Mutating a minibinder against a nematode death domain-containing protein

The target was a death domain-containing protein from Caenorhabditis japonica, possibly represented here by just one domain. Its binding site spanned helices and adjoining loops, mixing aromatic and aliphatic side chains with charged ones.

Target sequence: MGEPLNLSQITLISFMKRDILQQICDILDTDNTWETIAAYMPGIHLKDVEACKKFASFSQSPSKLLLRVWCAKGYTTNHLYQLFAKTKLIRLMRIIKPEVNEKFYYLEDKVLNLSKKSTKPKVNPPGSQSASRCKKTESKESSPAPTQSTS

The starting binder, 93 residues long: EEEEEEEEEEEEYVKKERFEIYQILRKNKDKISSKGMVLTIILLDALEDENFEKFFKMFKKFENYVKKSGNPILSEIYRIFRRVYRFLRRRRR

Predicted complex (target, then binder):
Amino acid sequence: MGEPLNLSQITLISFMKRDILQQICDILDTDNTWETIAAYMPGIHLKDVEACKKFASFSQSPSKLLLRVWCAKGYTTNHLYQLFAKTKLIRLMRIIKPEVNEKFYYLEDKVLNLSKKSTKPKVNPPGSQSASRCKKTESKESSPAPTQSTS
Amino acid sequence: EEEEEEEEEEEEYVKKERFEIYQILRKNKDKISSKGMVLTIILLDALEDENFEKFFKMFKKFENYVKKSGNPILSEIYRIFRRVYRFLRRRRR
Repeated sequence: MGEPLNLSQITLISFMKRDILQQICDILDTDNTWETIAAYMPGIHLKDVEACKKFASFSQSPSKLLLRVWCAKGYTTNHLYQLFAKTKLIRLMRIIKPEVNEKFYYLEDKVLNLSKKSTKPKVNPPGSQSASRCKKTESKESSPAPTQSTS
Repeated sequence: EEEEEEEEEEEEYVKKERFEIYQILRKNKDKISSKGMVLTIILLDALEDENFEKFFKMFKKFENYVKKSGNPILSEIYRIFRRVYRFLRRRRR
């Protein structure tokens, strides 16, 4: 886990294109996702997260502050891609992809295959449903109530 | 047209100095407290966002912190930020 600054095809997190970093941070700041991923970030300790929270008012974005702290510890866009893969944040993987060394692109397929395993269609035999072609008993997914898992 | 060229020159200079500070932080991450790290990052963030008012304000807070801490790594970073501060002040007078 040492210093990951391998200069061949390496981009430090803070030096990626500004619009890409901003898109990432906008998503990470939603629903405190940045705090969730902090637990998976090597080199980031609880004190770093606490500092990012305390100083968020001086920054536009607590996630941007966190990512820049991580950058200052030597982590790159490739590490951020790997983090997004580990936490299954496919949308963020796609957003950061232009900043990532192509040798890591296989991680997206890996995450998608894990999704396929959990979502493999185990539908009923098709013959039993052909007569009811529009059952329309579509449960309105009464979307779940807001979760109380934060804080 | 000359303002546009000066803005590009300014952007390149500031980017160069930001990069230098990140290299110092990376080499010395175990010798800098979380507070010192975050304060440094806040200044770097202000420079990247071209929020120079915030940079000027936070530079003063950083200067005071560095003097109290006595950390030679932060003193090196402070001298770089001081160069950037003086460069930006000249252009805004």

All structures and outcomes were computed, and none was tested by experiment. Each round mutated the best design so far, initially the starting binder, and was judged against it. Residues belong to the binder unless marked as the target's.

Round 1 changed Lys54 to Phe in the third helix, where the lysine lay against target Phe58 and hydrogen-bonded to its backbone. The variant was predicted to bind about as well and was not kept. The ring preserved the packing without the hydrogen bond, suggesting that the bond mattered little.

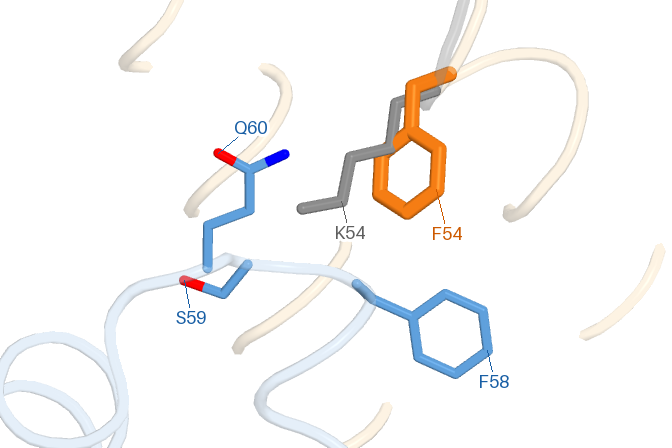
Lys54 to Phe beside target Phe58, Ser59 and Gln60, with the old side chain in gray, the new in orange and the target's residues in blue. In every panel, a dashed line is a polar contact in that particular model; the discussion ignores those that don't recur across predictions.

Round 2 changed Asp45 to Arg in the second helix. The aspartate formed a salt bridge with target Arg68 and a hydrogen bond with target Ser59. Predicted binding was far lower, and the mutation was discarded. No reliable pose emerged, plausibly because a positive charge now faced target Arg68 and Lys64.

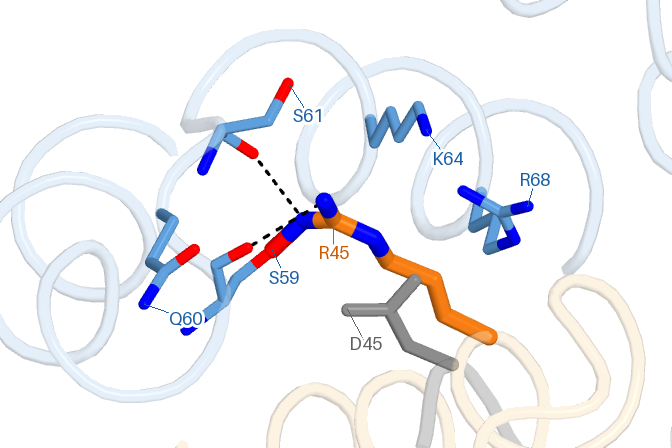
Asp45 to Arg, with target Ser59, Gln60, Lys64 and Arg68.

Round 3 changed Glu48 to Ala, removing another second-helix salt bridge to target Arg68. The predicted effect was neutral, so the glutamate stayed. Alanine only grazed target Arg18 and Arg68, implying that this bridge was dispensable, perhaps because Asp45 still paired with target Arg68.

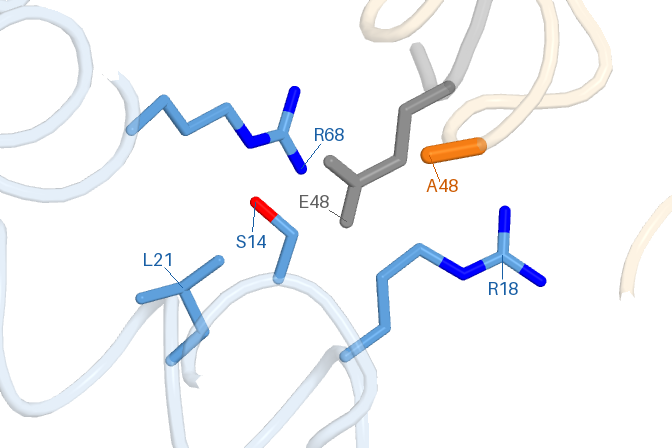
Glu48 to Ala, with target Arg18 and Arg68.

Round 4 changed Ile41 to Tyr, at a second-helix position resting on target Leu65, Arg68 and Val69. The model expected binding to fall, and the variant was dropped. It could not be placed with confidence; the ring was probably too large for this close approach to the target helix.

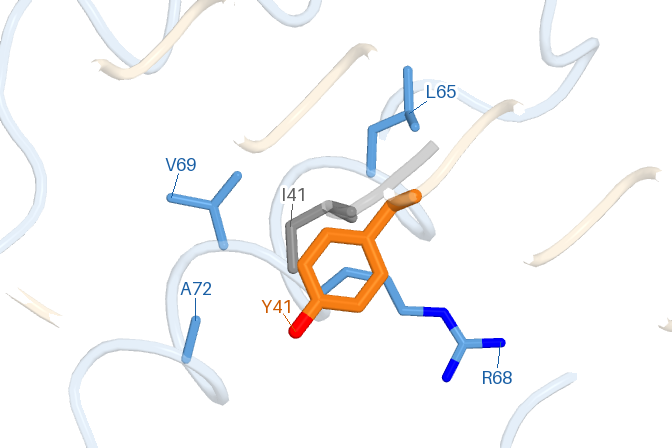
Ile41 to Tyr, with target Leu65, Arg68, Val69 and Ala72.

Round 5 changed Lys29 to Arg in the loop after the first helix, where it touched target Lys73. Predicted binding held steady, and the lysine remained. Arginine added a hydrogen bond to that target residue's backbone, but losses elsewhere, including the bridge from Asp49 to target Lys64, may have offset it.

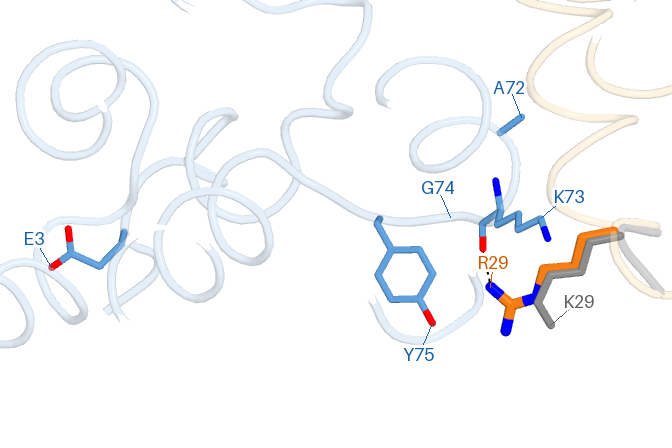
Lys29 to Arg, with target Ala72, Lys73 and Gly74.

Round 6 changed Lys54 to Ile, again replacing the lysine at target Phe58. The prediction put it on par with the best design so far, which stood. Isoleucine made no lasting target contact, so even the packing here seemed optional.

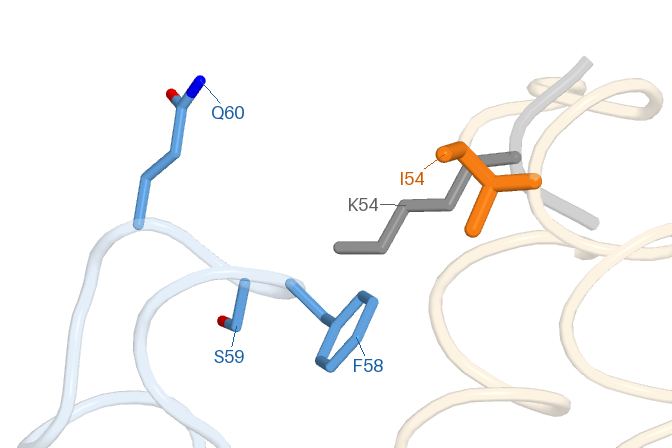
Lys54 to Ile, with target Phe58, Ser59 and Gln60.

Round 7 changed Lys35 to Asp, at a second-helix position with no consistent target contact. Predicted binding was far higher, and this became the best design so far. Aspartate formed a salt bridge with the target's Lys54 and lay against target Phe55. Reversing the charge probably turned a repulsion into an attraction.

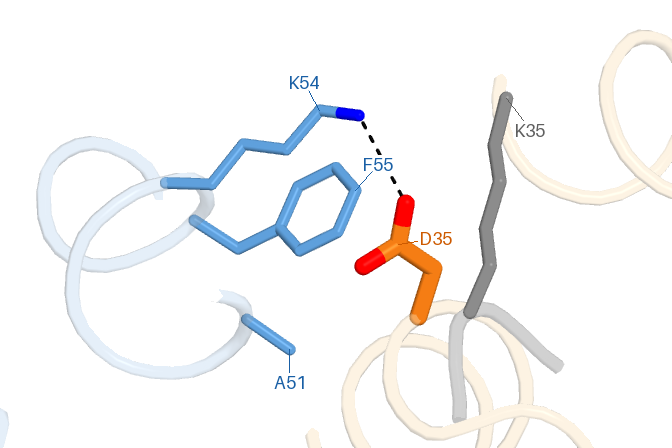
Lys35 to Asp, with target Ala51, Lys54 and Phe55.

Round 8 changed Ile41 to Val, shortening a side chain that now touched target Arg68 and Val69. The predicted effect was an improvement, and it was carried forward. Valine kept those contacts, while Tyr22 reached target Cys71 and Val38 traded target Leu65 for Cys52. Taken with the tyrosine result, this suggested that less bulk let the helices settle together.

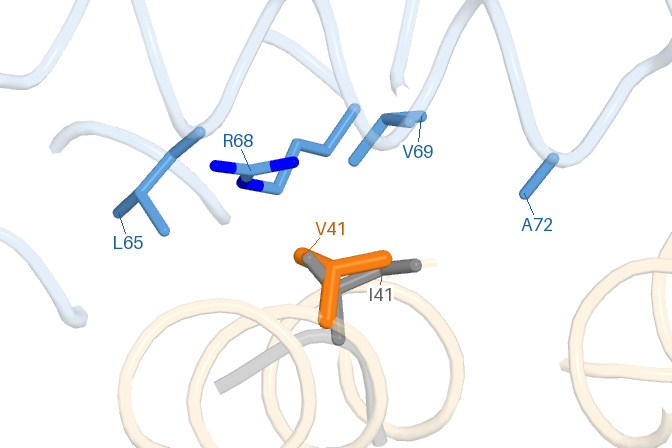
Ile41 to Val, with target Leu65, Arg68 and Val69.

Round 9 changed the binder's Lys54 to Tyr; the lysine was hydrogen-bonded to the backbone of target Phe58. The model expected binding to hold, and nothing was adopted. Tyrosine kept the bond and added packing on the same residue, further evidence that this position had little influence.

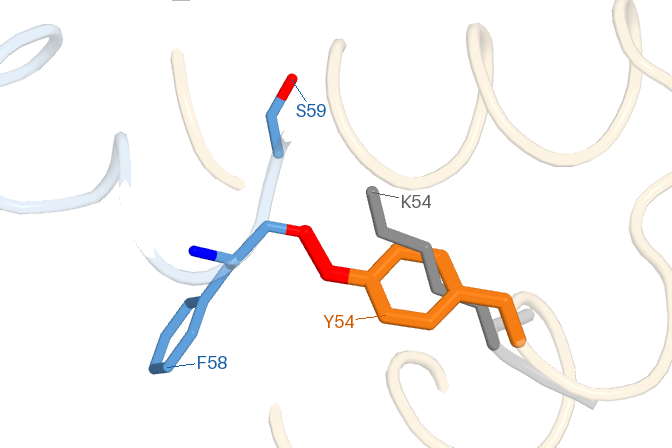
Lys54 to Tyr, with target Phe58 and Ser59.

Round 10 changed Val38 to Tyr, where the second helix met target Ala51, Cys52 and Phe55. Predicted binding deteriorated sharply, and the valine was retained. Tyrosine hydrogen-bonded to target Asp48 and reached target Val69, but Ser34 lost its hold on target Lys47 and Asp48, and Lys29 its hydrogen bond. The ring likely pushed this end of the helix away.

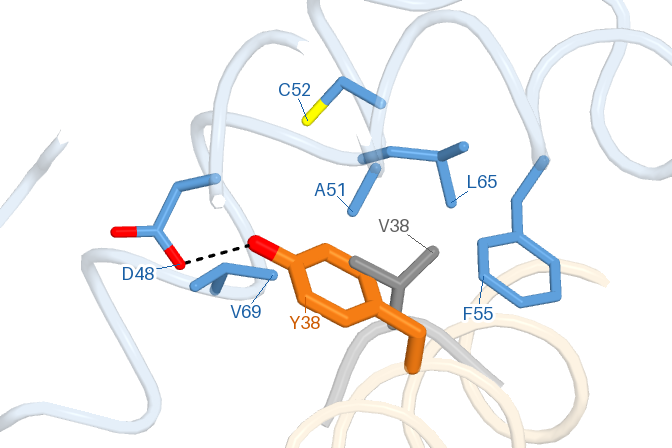
Val38 to Tyr, with target Asp48, Ala51, Cys52, Phe55 and Val69.

Round 11 changed Ser34 to Glu early in the second helix. The serine touched target Lys47 and hydrogen-bonded to target Asp48. The variant was predicted to bind comparably and was set aside. Glutamate touched both but lost the bond and approached the like charge of target Asp48; attraction to target Lys47, or new contacts from Lys15 and Arg18, may have compensated.

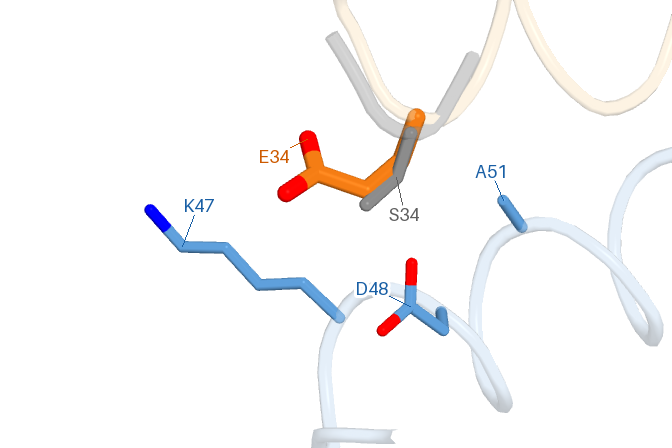
Ser34 to Glu, with target Lys47, Asp48 and Ala51.

Round 12 changed Ile42 to Tyr, in the second helix against target Phe55, Phe58 and Leu65. Predicted binding was higher, and the mutation was kept. Tyrosine preserved that packing, extended it to target Gln60 and hydrogen-bonded to the backbone of target Phe58. This aromatic patch apparently had room for a ring and a partner for its hydroxyl.

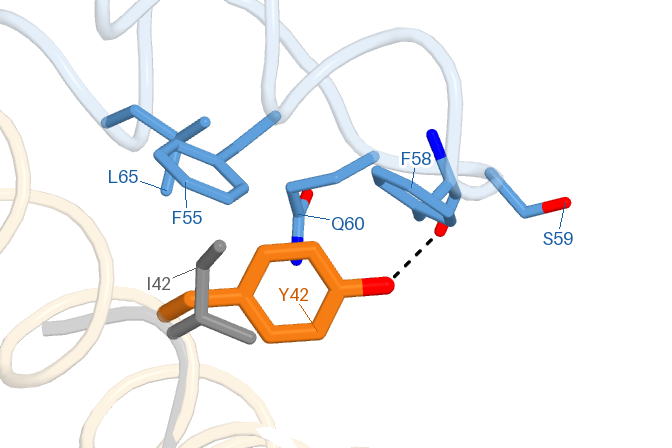
Ile42 to Tyr, with target Phe55, Phe58, Gln60 and Leu65.

Round 13 changed Leu25 to Trp, where the first helix rested on target Ala72. The predicted effect was a large reduction, so leucine stayed. Tryptophan found no additional partner, and Lys29 lost its hydrogen bond to the backbone of target Lys73, as though the bulk had displaced the neighbouring loop.

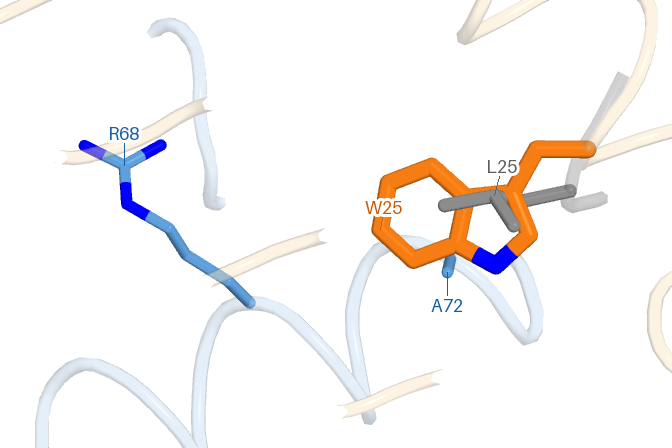
Leu25 to Trp, with target Arg68 and Ala72.

Round 14 changed Asp45 to Tyr. The aspartate then bridged to target Arg68, touched target Lys64 and hydrogen-bonded to target Gln60. The model expected little change in binding, and the aspartate remained. Tyrosine lay against both basic residues and hydrogen-bonded to target Lys64. A negative charge thus seemed replaceable, and the earlier arginine result more likely reflected charge than size.

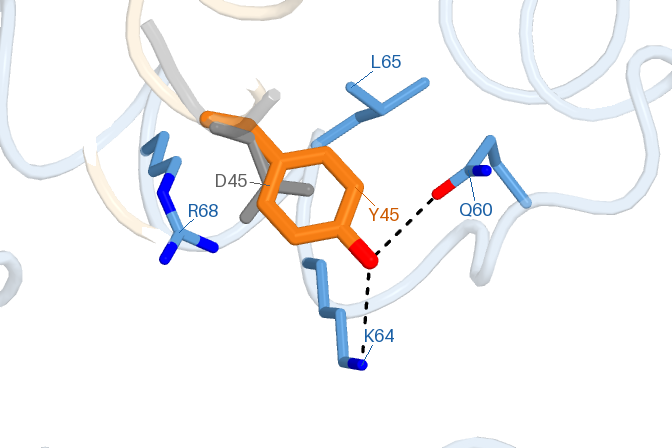
Asp45 to Tyr, with target Gln60, Lys64 and Arg68.

Round 15 changed Tyr42 to Pro, removing the ring that lay on target Phe55, Phe58, Gln60 and Leu65. Predicted binding deteriorated greatly, and the variant was rejected. No dependable pose was found. Proline lacks the amide hydrogen a helix needs, so it probably distorted the second helix as well as vacating the patch.

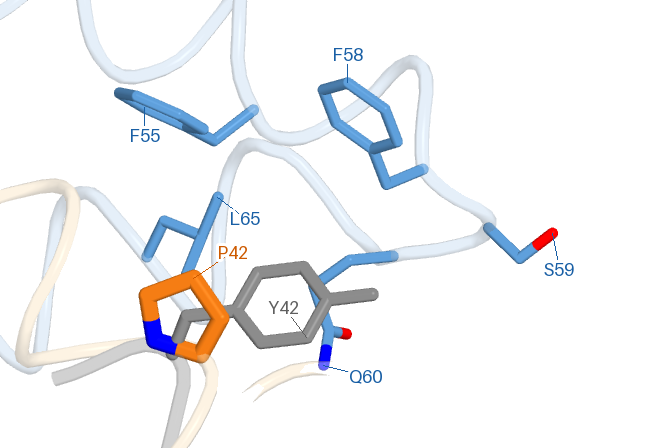
Tyr42 to Pro, laid onto the earlier design's pose, with target Phe55, Phe58, Gln60 and Leu65.

Round 16 changed Leu25 to Phe, again over target Ala72. The variant was predicted to be a poorer binder and was not kept. The ring still touched only that alanine, and Lys29 again lost its hydrogen bond. The milder penalty than with tryptophan fitted a limit on size.

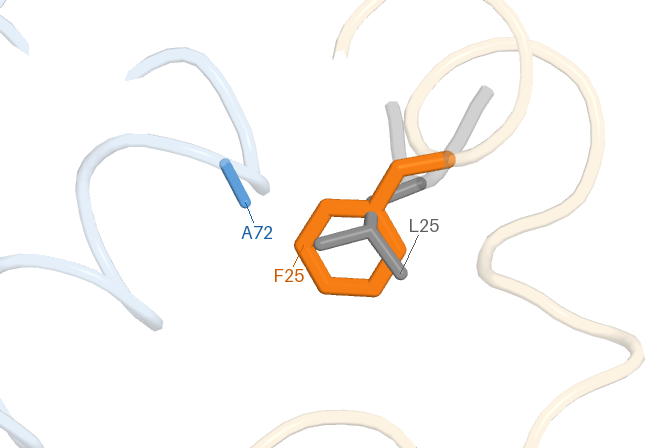
Leu25 to Phe, with target Ala72.

Round 17 changed Arg26 to Ile in the first helix, where arginine only brushed target Leu12, Ala72 and Gly74. Predicted binding was higher, and the mutation was carried forward. Isoleucine packed against these residues, and its backbone hydrogen-bonded to that of target Ala72. A compact hydrophobic group probably suited this nonpolar spot better than a flexible, charged one.

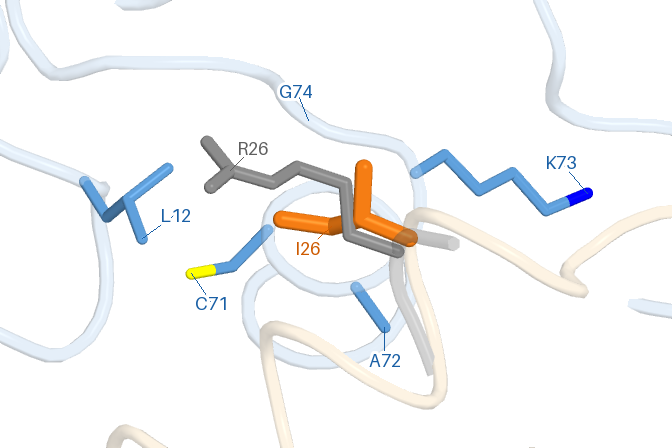
Arg26 to Ile, with target Leu12, Ala72 and Gly74.

Round 18 changed Ser34 to Gln. The serine touched target Lys47 and hydrogen-bonded to both the side chain and backbone of target Asp48. The predicted effect was a large reduction in binding, and serine was retained. Glutamine lost the backbone bond, and Asp35 left target Phe55. Since the similarly sized glutamate had been tolerated in an earlier design, the contacts did not fully explain this result.

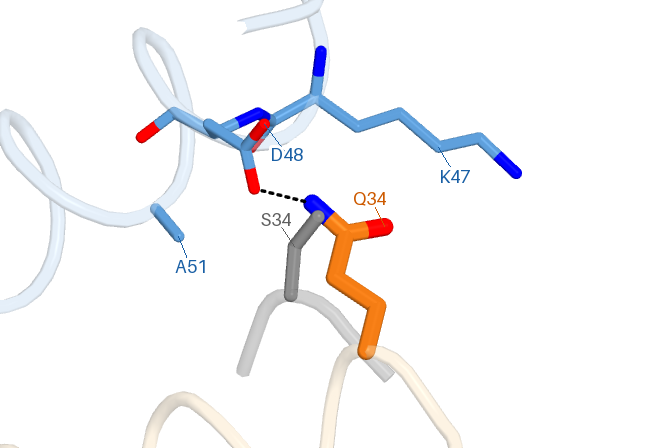
Ser34 to Gln, with target Lys47, Asp48 and Ala51.

The best design overall combined Lys35 to Asp, Ile41 to Val, Ile42 to Tyr and Arg26 to Ile. It had a confidently modelled interface and was predicted to bind far better than the starting binder.

Final sequence: EEEEEEEEEEEEYVKKERFEIYQILIKNKDKISSDGMVLTVYLLDALEDENFEKFFKMFKKFENYVKKSGNPILSEIYRIFRRVYRFLRRRRR

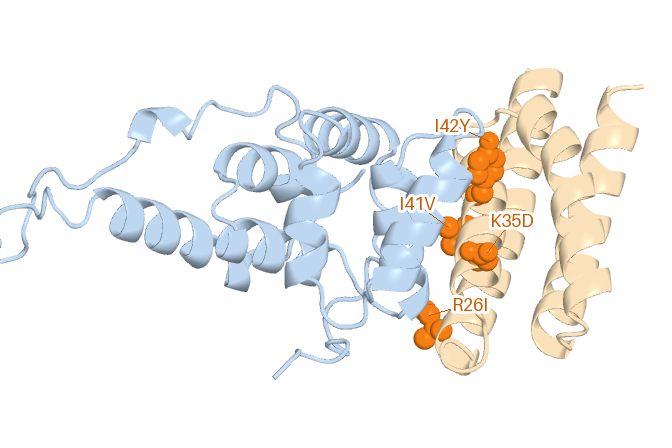
The whole final complex, with the target in pale blue, the binder in pale orange and the side chains that differ from the start as orange spheres.

Against this target, the predictions favored a second helix with closely matched side chains: an acid at position 35 facing the target's Lys54, small hydrophobic residues at 38 and 41, and tyrosine at 42 against target Phe55 and Phe58. On the first helix, they favored leucine at 25 and isoleucine at 26 around target Ala72; Tyr22 also contacted target Ser14 and Phe15, although it was never varied. Position 45 accepted aspartate or tyrosine, position 34 serine or glutamate, and binder positions 29, 48 and 54 tolerated the replacements tried. The predictions disfavored positive charge at 35 or 45, aromatic rings at 25, 38 or 41, glutamine at 34 and proline within the second helix.